The target is the small ribosomal subunit protein bS6 from Synergistota.

Target sequence: MRPYEMLVLMSAELEDHKEEIEKIEEVLTGLEGEIVKTDAWGRKRLAYPIDKKTEGFYALFTFKLSPDQLGELNRVLGLRPNVYRQMVIRLDEK

Starting nanobody, numbered sequentially along the chain: QVQLQESGGGLVQAGGSLRLSCAASGNVSSIFEYGWYRQAPGKEREFVAGIIRRFTYYADSVKGRFTISRDNAKNTVYLQMNSLKPEDTAVYYCAAEDDDGLGEYWGQGTQVTVSS

Modelled complex:
Amino acid sequence: MRPYEMLVLMSAELEDHKEEIEKIEEVLTGLEGEIVKTDAWGRKRLAYPIDKKTEGFYALFTFKLSPDQLGELNRVLGLRPNVYRQMVIRLDEK
Amino acid sequence: QVQLQESGGGLVQAGGSLRLSCAASGNVSSIFEYGWYRQAPGKEREFVAGIIRRFTYYADSVKGRFTISRDNAKNTVYLQMNSLKPEDTAVYYCAAEDDDGLGEYWGQGTQVTVSS
Repeated sequence: MRPYEMLVLMSAELEDHKEEIEKIEEVLTGLEGEIVKTDAWGRKRLAYPIDKKTEGFYALFTFKLSPDQLGELNRVLGLRPNVYRQMVIRLDEK
Repeated sequence: QVQLQESGGGLVQAGGSLRLSCAASGNVSSIFEYGWYRQAPGKEREFVAGIIRRFTYYADSVKGRFTISRDNAKNTVYLQMNSLKPEDTAVYYCAAEDDDGLGEYWGQGTQVTVSS
């Protein structure tokens, strides 16, 4: 397992961003990932609209996962209608 | 109060490469996100690439060909453009957004022309 950070941009129109964060955490643990930290960064105005939306909500996930599960993580999160973007970096690389 | 200035545009043959630079000055410590956008004649401005800390993301049309990066010591953001195509011809703009979401800043743009 390797350490990662993932920044997720989700819809600002959610009534409860905590629920969406919890669902993303369930995806991580369902892939046998280990959650280290979750940090809600909050609403941000988007410099350019996504699907005509002018705001989004960012959350940062710090976790450990097998590298061979990254493809499935990206695929599953890409199916979520409220997740606009996910960006993953590996922490033990330069 | 952030100022952005692009450079590095020019004329290049299809298949070629260019590196754009965006020098940021002023209160740059407040910047949450940098991005590159482009506007071709008669088309709407479109997103190309963005960077938040070390997180990068790209429009589908440029994935695998373009790379956004930054040098914090120089307060400069780069767009490395490889495998250029005539459809990449546009004015390229650098943009930045403040951490608190109150400020949005744009450069003046730099022309990129890709000949067939």

All structures and changes in binding described here come from computation, not experiment.

## Mutant 1

Binder Phe55 rests against target Glu5, Met6, Leu7, Leu60, Met87 and Ile89, and binder Tyr57 against target Arg85 and Met87. What do Phe55Leu and Tyr57Thr do?

The mutant ranks far worse than the starting design, with no reliable binding position. Smaller side chains probably leave this largely hydrophobic strand surface poorly covered.

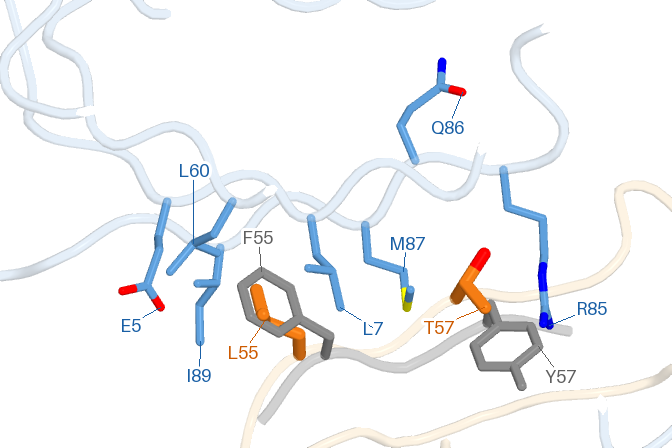
Phe55Leu and Tyr57Thr near target Leu7, Arg85 and Met87, with old side chains gray, new ones orange and target residues blue. The close-ups each come from a single predicted structure, whose polar contacts are dashed; the text follows the consensus of the predictions, so the two can differ.

## Mutant 2

Binder Arg53 lies against target Trp41. How does Arg53Ile fare alongside Phe55Leu, on the patch around target Leu7?

It ranks far worse, and the complex is again uncertain. The shared Leu55 is a suspect, though neither mutant tests it alone.

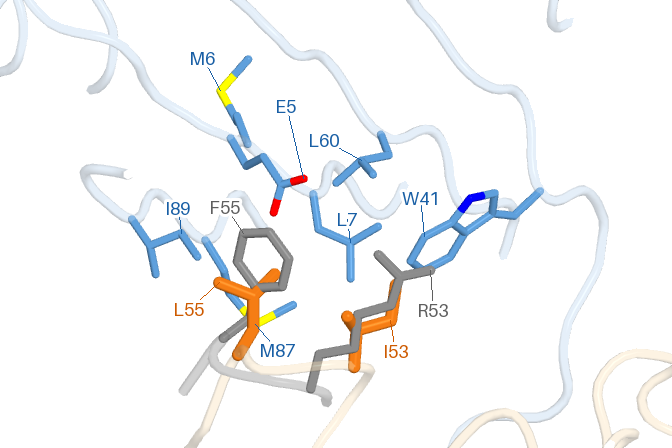
Phe55Leu and Arg53Ile with target Leu7, Trp41 and Met87.

## Mutant 3

Binder Ile52 touches target Leu7 and Tyr58, while the backbone of binder Gly101 hydrogen-bonds to target Arg45. What follows from Ile52Thr and Gly101Ile?

The ranking is far worse, and no dependable pose emerges. Threonine may be too polar here, or isoleucine may restrict a loop that needs glycine's flexibility.

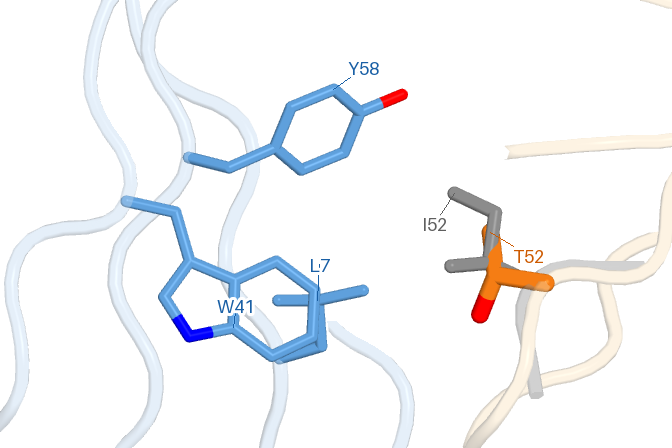
Ile52Thr, overlaid on the earlier pose, with target Leu7, Trp41 and Tyr58.

## Mutant 4

Binder Phe32 contacts target Trp41, Lys44 and Tyr58, binder Arg53 meets Trp41, and binder Thr56 grazes target Met87. Where do Phe32Tyr, Arg53Val and Thr56Ile rank?

Together they rank far worse. Tyr32 keeps Lys44 and hydrogen-bonds to the backbone of target Arg45, but leaves Trp41 and Tyr58. Val53 still meets Trp41, and Ile56 only grazes Met87. Lost aromatic packing could contribute, but the contacts do not single out a cause.

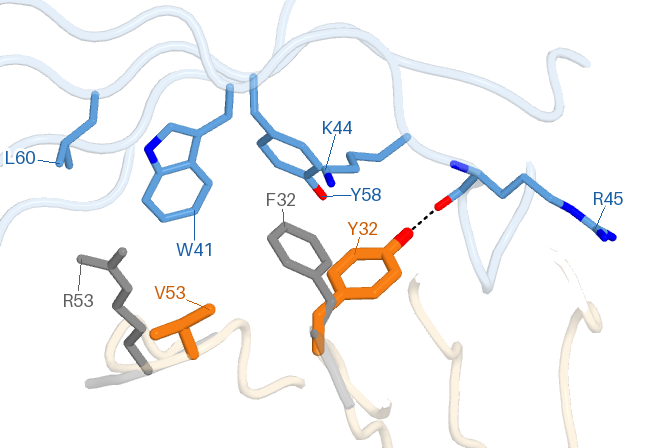
Phe32Tyr and Arg53Val with target Trp41, Lys44, Arg45 and Tyr58.

## Mutant 5

Binder Phe55 and Tyr57 flank target Met87, and binder Glu104 forms a salt bridge with target Arg45. What is the effect of Phe55Trp, Tyr57Leu and Glu104Asp?

This mutant ranks far worse and cannot be placed with confidence. Tryptophan may be too bulky, leucine lacks tyrosine's ring, and aspartate has less reach.

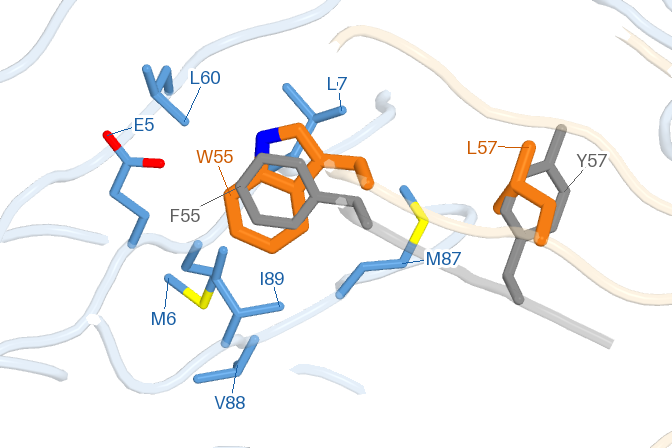
Phe55Trp and Tyr57Leu with target Leu7, Met87 and Ile89.

## Mutant 6

Binder Glu97 lies along target Arg45 and hydrogen-bonds to the backbone of target Ala47. Binder Asp98 has no lasting contact, and binder Gly103 brushes Arg45. How do Glu97Leu, Asp98Phe and Gly103Thr compare?

They rank about level with the starting design, which remains the running best. Leu97 only brushes Arg45 and Ala47, Phe98 and Thr103 make no lasting contact, and binder Gly101 loses its bond to Arg45. These hydrogen bonds from the CDR3 loop seem dispensable.

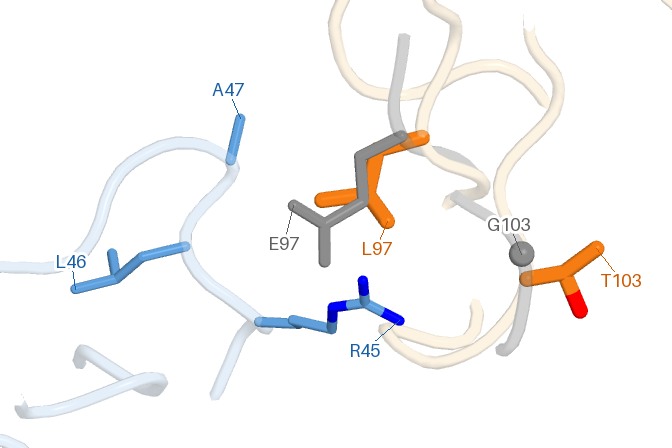
Glu97Leu and Gly103Thr with target Arg45, Leu46 and Ala47.

## Mutant 7

Binder Phe32 sits against target Trp41, Lys44 and Tyr58, binder Arg54 against target Ile89, and binder Asp99 makes a salt bridge and backbone hydrogen bond with Lys44. What about Phe32Trp, Arg54Phe and Asp99Gln?

The combination ranks worse. Trp32 keeps the same partners, Phe54 hardly reaches Ile89, and Gln99 retains only the backbone bond. Packing also shifts around target Arg45, Ala47 and Tyr48, so the cost is hard to assign.

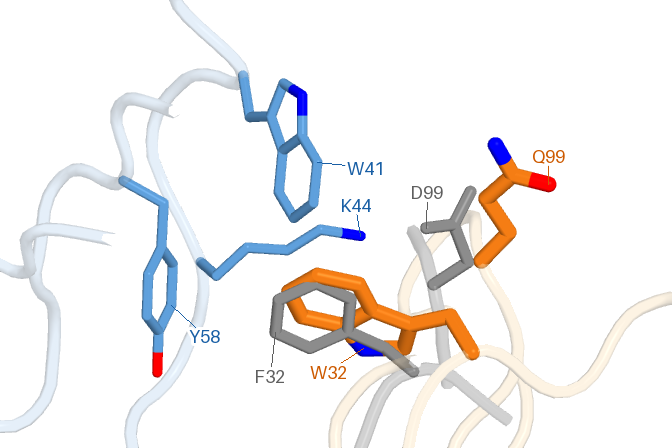
Phe32Trp and Asp99Gln with target Trp41, Lys44 and Tyr58.

## Mutant 8

Binder Ile52 and Phe55 share target Leu7, and binder Arg54 leans on target Ile89. How do Ile52Leu, Arg54Lys and Phe55Trp turn out?

They rank far worse, without a trustworthy pose. Each preserves its chemical class, which suggests that exact shape matters in this loop, CDR2.

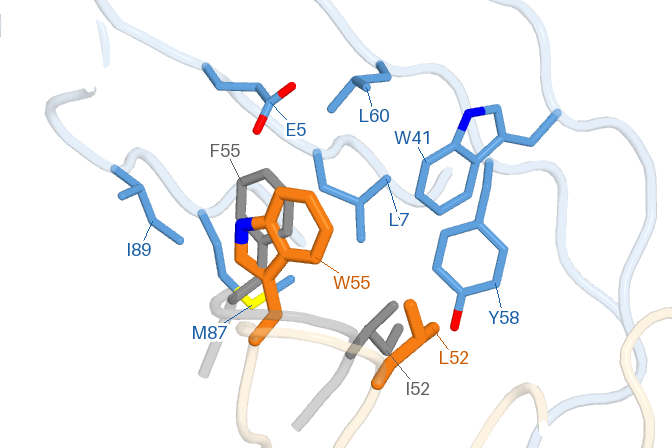
Phe55Trp and Ile52Leu with target Leu7, Tyr58 and Met87.

## Mutant 9

Binder Glu97 contacts target Arg45 and the Ala47 backbone, while binder Leu102 and Gly103 skim Arg45. What happens with Glu97Leu, Leu102Pro and Gly103Thr?

The mutant ranks better and becomes the running best, carrying all three mutations forward. Leu97 packs against target Arg45 and Leu46, Pro102 skims Arg45, and Thr103 has no stable contact. Binder Asp99 and Gly101 lose their backbone bonds to the target. Proline may stiffen the loop and help seat Leu97, but this mutant also lacks the Asp98Phe of mutant 6, so the credit is uncertain.

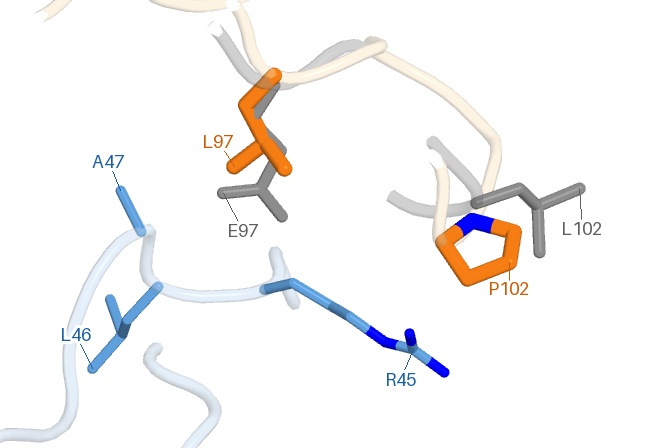
Glu97Leu and Leu102Pro with target Arg45, Leu46 and Ala47.

## Mutant 10

Binder Glu33 lightly touches target Ala47 and Tyr58, while binder Phe55 and Tyr57 cover the strands around target Met87. What comes of Glu33Tyr, Phe55Asn and Tyr57Gln?

The result ranks far worse than the running best, with its placement unresolved. Polar amides are probably poor substitutes for rings on a hydrophobic patch.

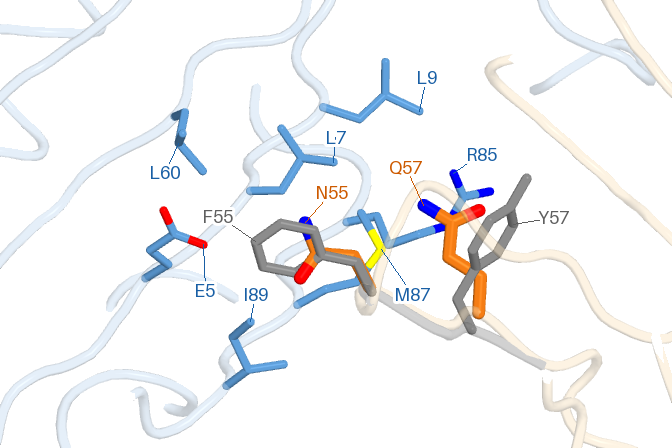
Phe55Asn and Tyr57Gln, overlaid on the earlier pose, with target Leu7, Arg85 and Met87.

## Mutant 11

Binder Phe32 touches target Trp41, Lys44 and Tyr58, and binder Asp99 pairs with the charge of Lys44. Where do Phe32Tyr and Asp99Ser land?

They rank better, and both enter the running best. Tyr32 again trades Trp41 and Tyr58 for a hydrogen bond to the target Arg45 backbone, while Ser99 just brushes Lys44. Binder Ile52 gains Trp41, perhaps compensating, and binder Phe47 gains target Ala47. The salt bridge appears unnecessary, and Tyr32 alone is unlikely to explain mutant 4.

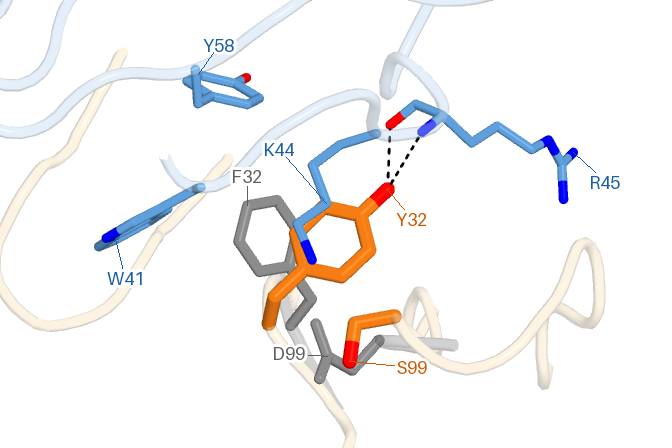
Phe32Tyr and Asp99Ser with target Trp41, Lys44, Arg45 and Tyr58.

## Mutant 12

Binder Ile31 has no persistent contact, binder Tyr32 meets target Lys44 and the Arg45 backbone, and binder Glu104 forms a salt bridge with Arg45. How do Ile31Val, Tyr32Phe and Glu104Arg fare?

This mutant ranks better and takes over as the running best. Val31 makes no steady contact either, Phe32 regains target Trp41 and Tyr58, and Arg104 hydrogen-bonds to the backbone of target Leu46. Binder Ser99 adds a backbone bond to Lys44. Restored aromatic packing and the new bonds may outweigh the lost salt bridge.

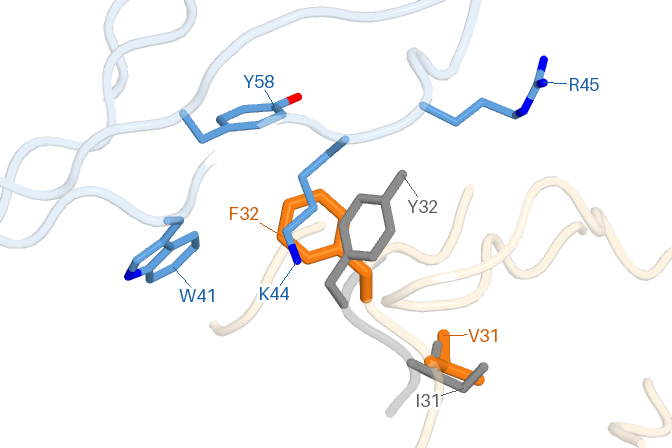
Tyr32Phe and Ile31Val with target Trp41, Lys44, Arg45 and Tyr58.

## Mutant 13

Binder Phe32 and Ile52 share target Trp41 and Tyr58, and binder Leu97 lies along target Arg45. What do Phe32Met, Ile52Tyr and Leu97Asp bring?

They rank far worse. Met32 makes no lasting contact, while Tyr52 keeps isoleucine's partners and adds target Lys44. Salt bridges form from binder Asp97, Glu33 and Arg54 to target Arg45, Lys44 and Glu5, respectively. Exposed charge pairs, which compete with water, apparently cannot make up for the disturbed packing.

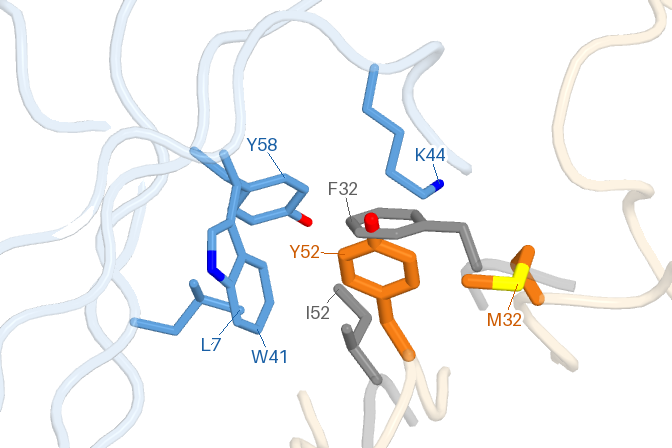
Ile52Tyr and Phe32Met with target Leu7, Trp41, Lys44 and Tyr58.

## Mutant 14

Binder Phe55 covers the patch around target Leu7, binder Tyr57 meets target Arg85 and Met87, and binder Ser99 bonds through its backbone to target Lys44. What is the outcome of Phe55Tyr, Tyr57Asp and Ser99Asp?

The ranking is far worse. Tyr55 hydrogen-bonds to target Glu5 but loses Met6, and Asp57 and Asp99 form salt bridges with Arg85 and Lys44. Binder Ile52 loses target Trp41, and binder Phe47 loses target Ala47. Added polarity probably comes at the expense of a close hydrophobic fit.

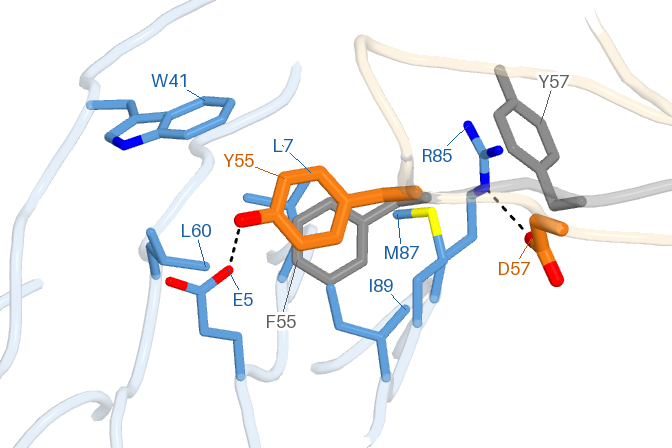
Phe55Tyr and Tyr57Asp with target Glu5, Arg85 and Met87.

## Mutant 15

Binder Phe32 contacts target Trp41, Lys44 and Tyr58, binder Arg54 target Ile89, and binder Tyr57 target Arg85 and Met87. How do Phe32Tyr, Arg54Pro and Tyr57Phe rank?

Far worse, and no convincing complex is found. Tyr32 was tolerated in mutant 11, so proline distorting CDR2 or the missing hydroxyl at position 57 is a likelier cause.

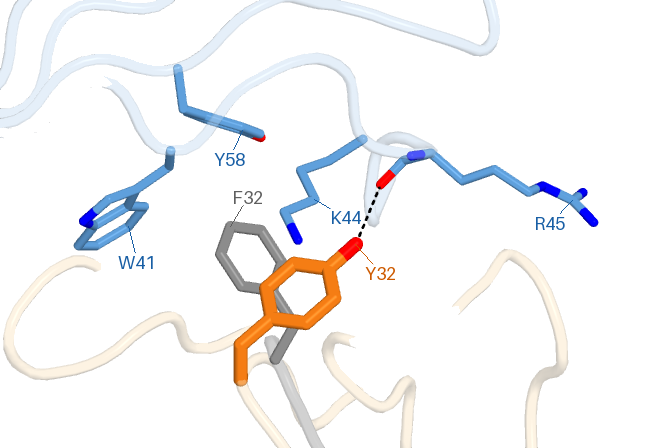
Phe32Tyr with target Trp41, Lys44, Arg45 and Tyr58.

## Mutant 16

Binder Ile52 touches target Leu7, Trp41 and Tyr58, next to binder Phe55 on Leu7 and Met87. What results from Ile52Ala and Phe55Trp?

The pair ranks far worse, leaving the pose in doubt. Shrinking one side chain apparently does not make useful room for enlarging the other.

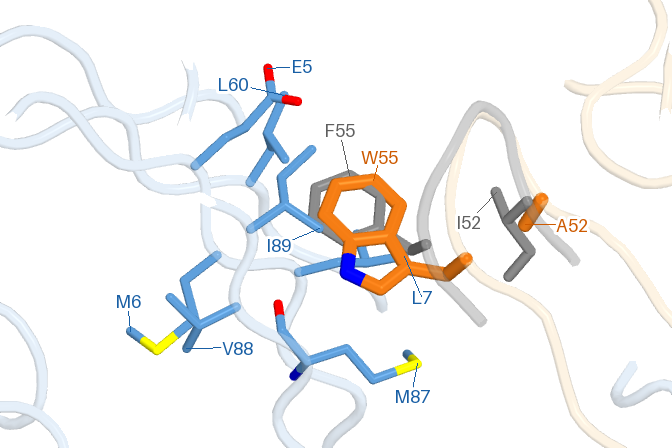
Phe55Trp and Ile52Ala with target Leu7, Met87 and Ile89.

## What the target wants

Mutant 12 is the overall best, ranking far better than the start with a confidently predicted interface. It carries Ile31Val, Glu97Leu, Asp99Ser, Leu102Pro, Gly103Thr and Glu104Arg.

Final sequence: QVQLQESGGGLVQAGGSLRLSCAASGNVSSVFEYGWYRQAPGKEREFVAGIIRRFTYYADSVKGRFTISRDNAKNTVYLQMNSLKPEDTAVYYCAALDSDGPTRYWGQGTQVTVSS

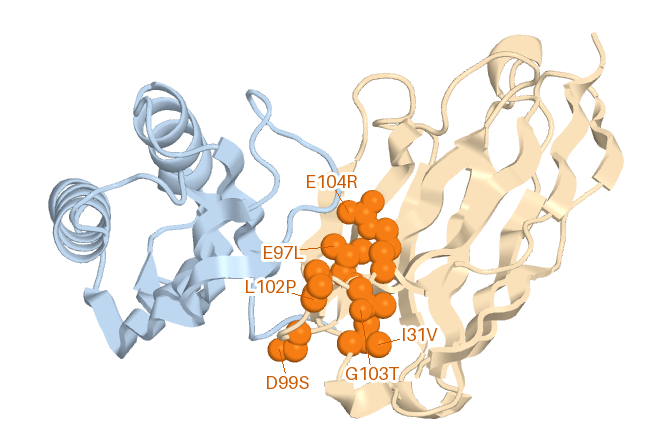
The final complex, with the target pale blue, the binder pale orange and the changed side chains as orange spheres.

The predictions favor an intact CDR2 on the target's strands: Phe55 on the patch around Leu7, Leu60, Met87 and Ile89, branched Ile52 against Leu7, Trp41 and Tyr58, and Tyr57 over Arg85 and Met87. Every mutant altering one of these ranks far worse, although none changes it alone. Binder Arg53 and Arg54 also seem best kept. Binder position 32 suits an aromatic ring beside target Lys44, with phenylalanine also reaching Trp41 and Tyr58.

CDR3 has more latitude. Along target Lys44 to Leu46, the predictions favor hydrophobic Leu97 combined with hydrogen bonds involving the backbone at Ser99, Pro102 and Arg104, while framework Tyr37 and Phe47 cover target Ala47. They argue against resizing the CDR2 side chains, making its hydrophobic residues polar, or giving up packing to gain salt bridges.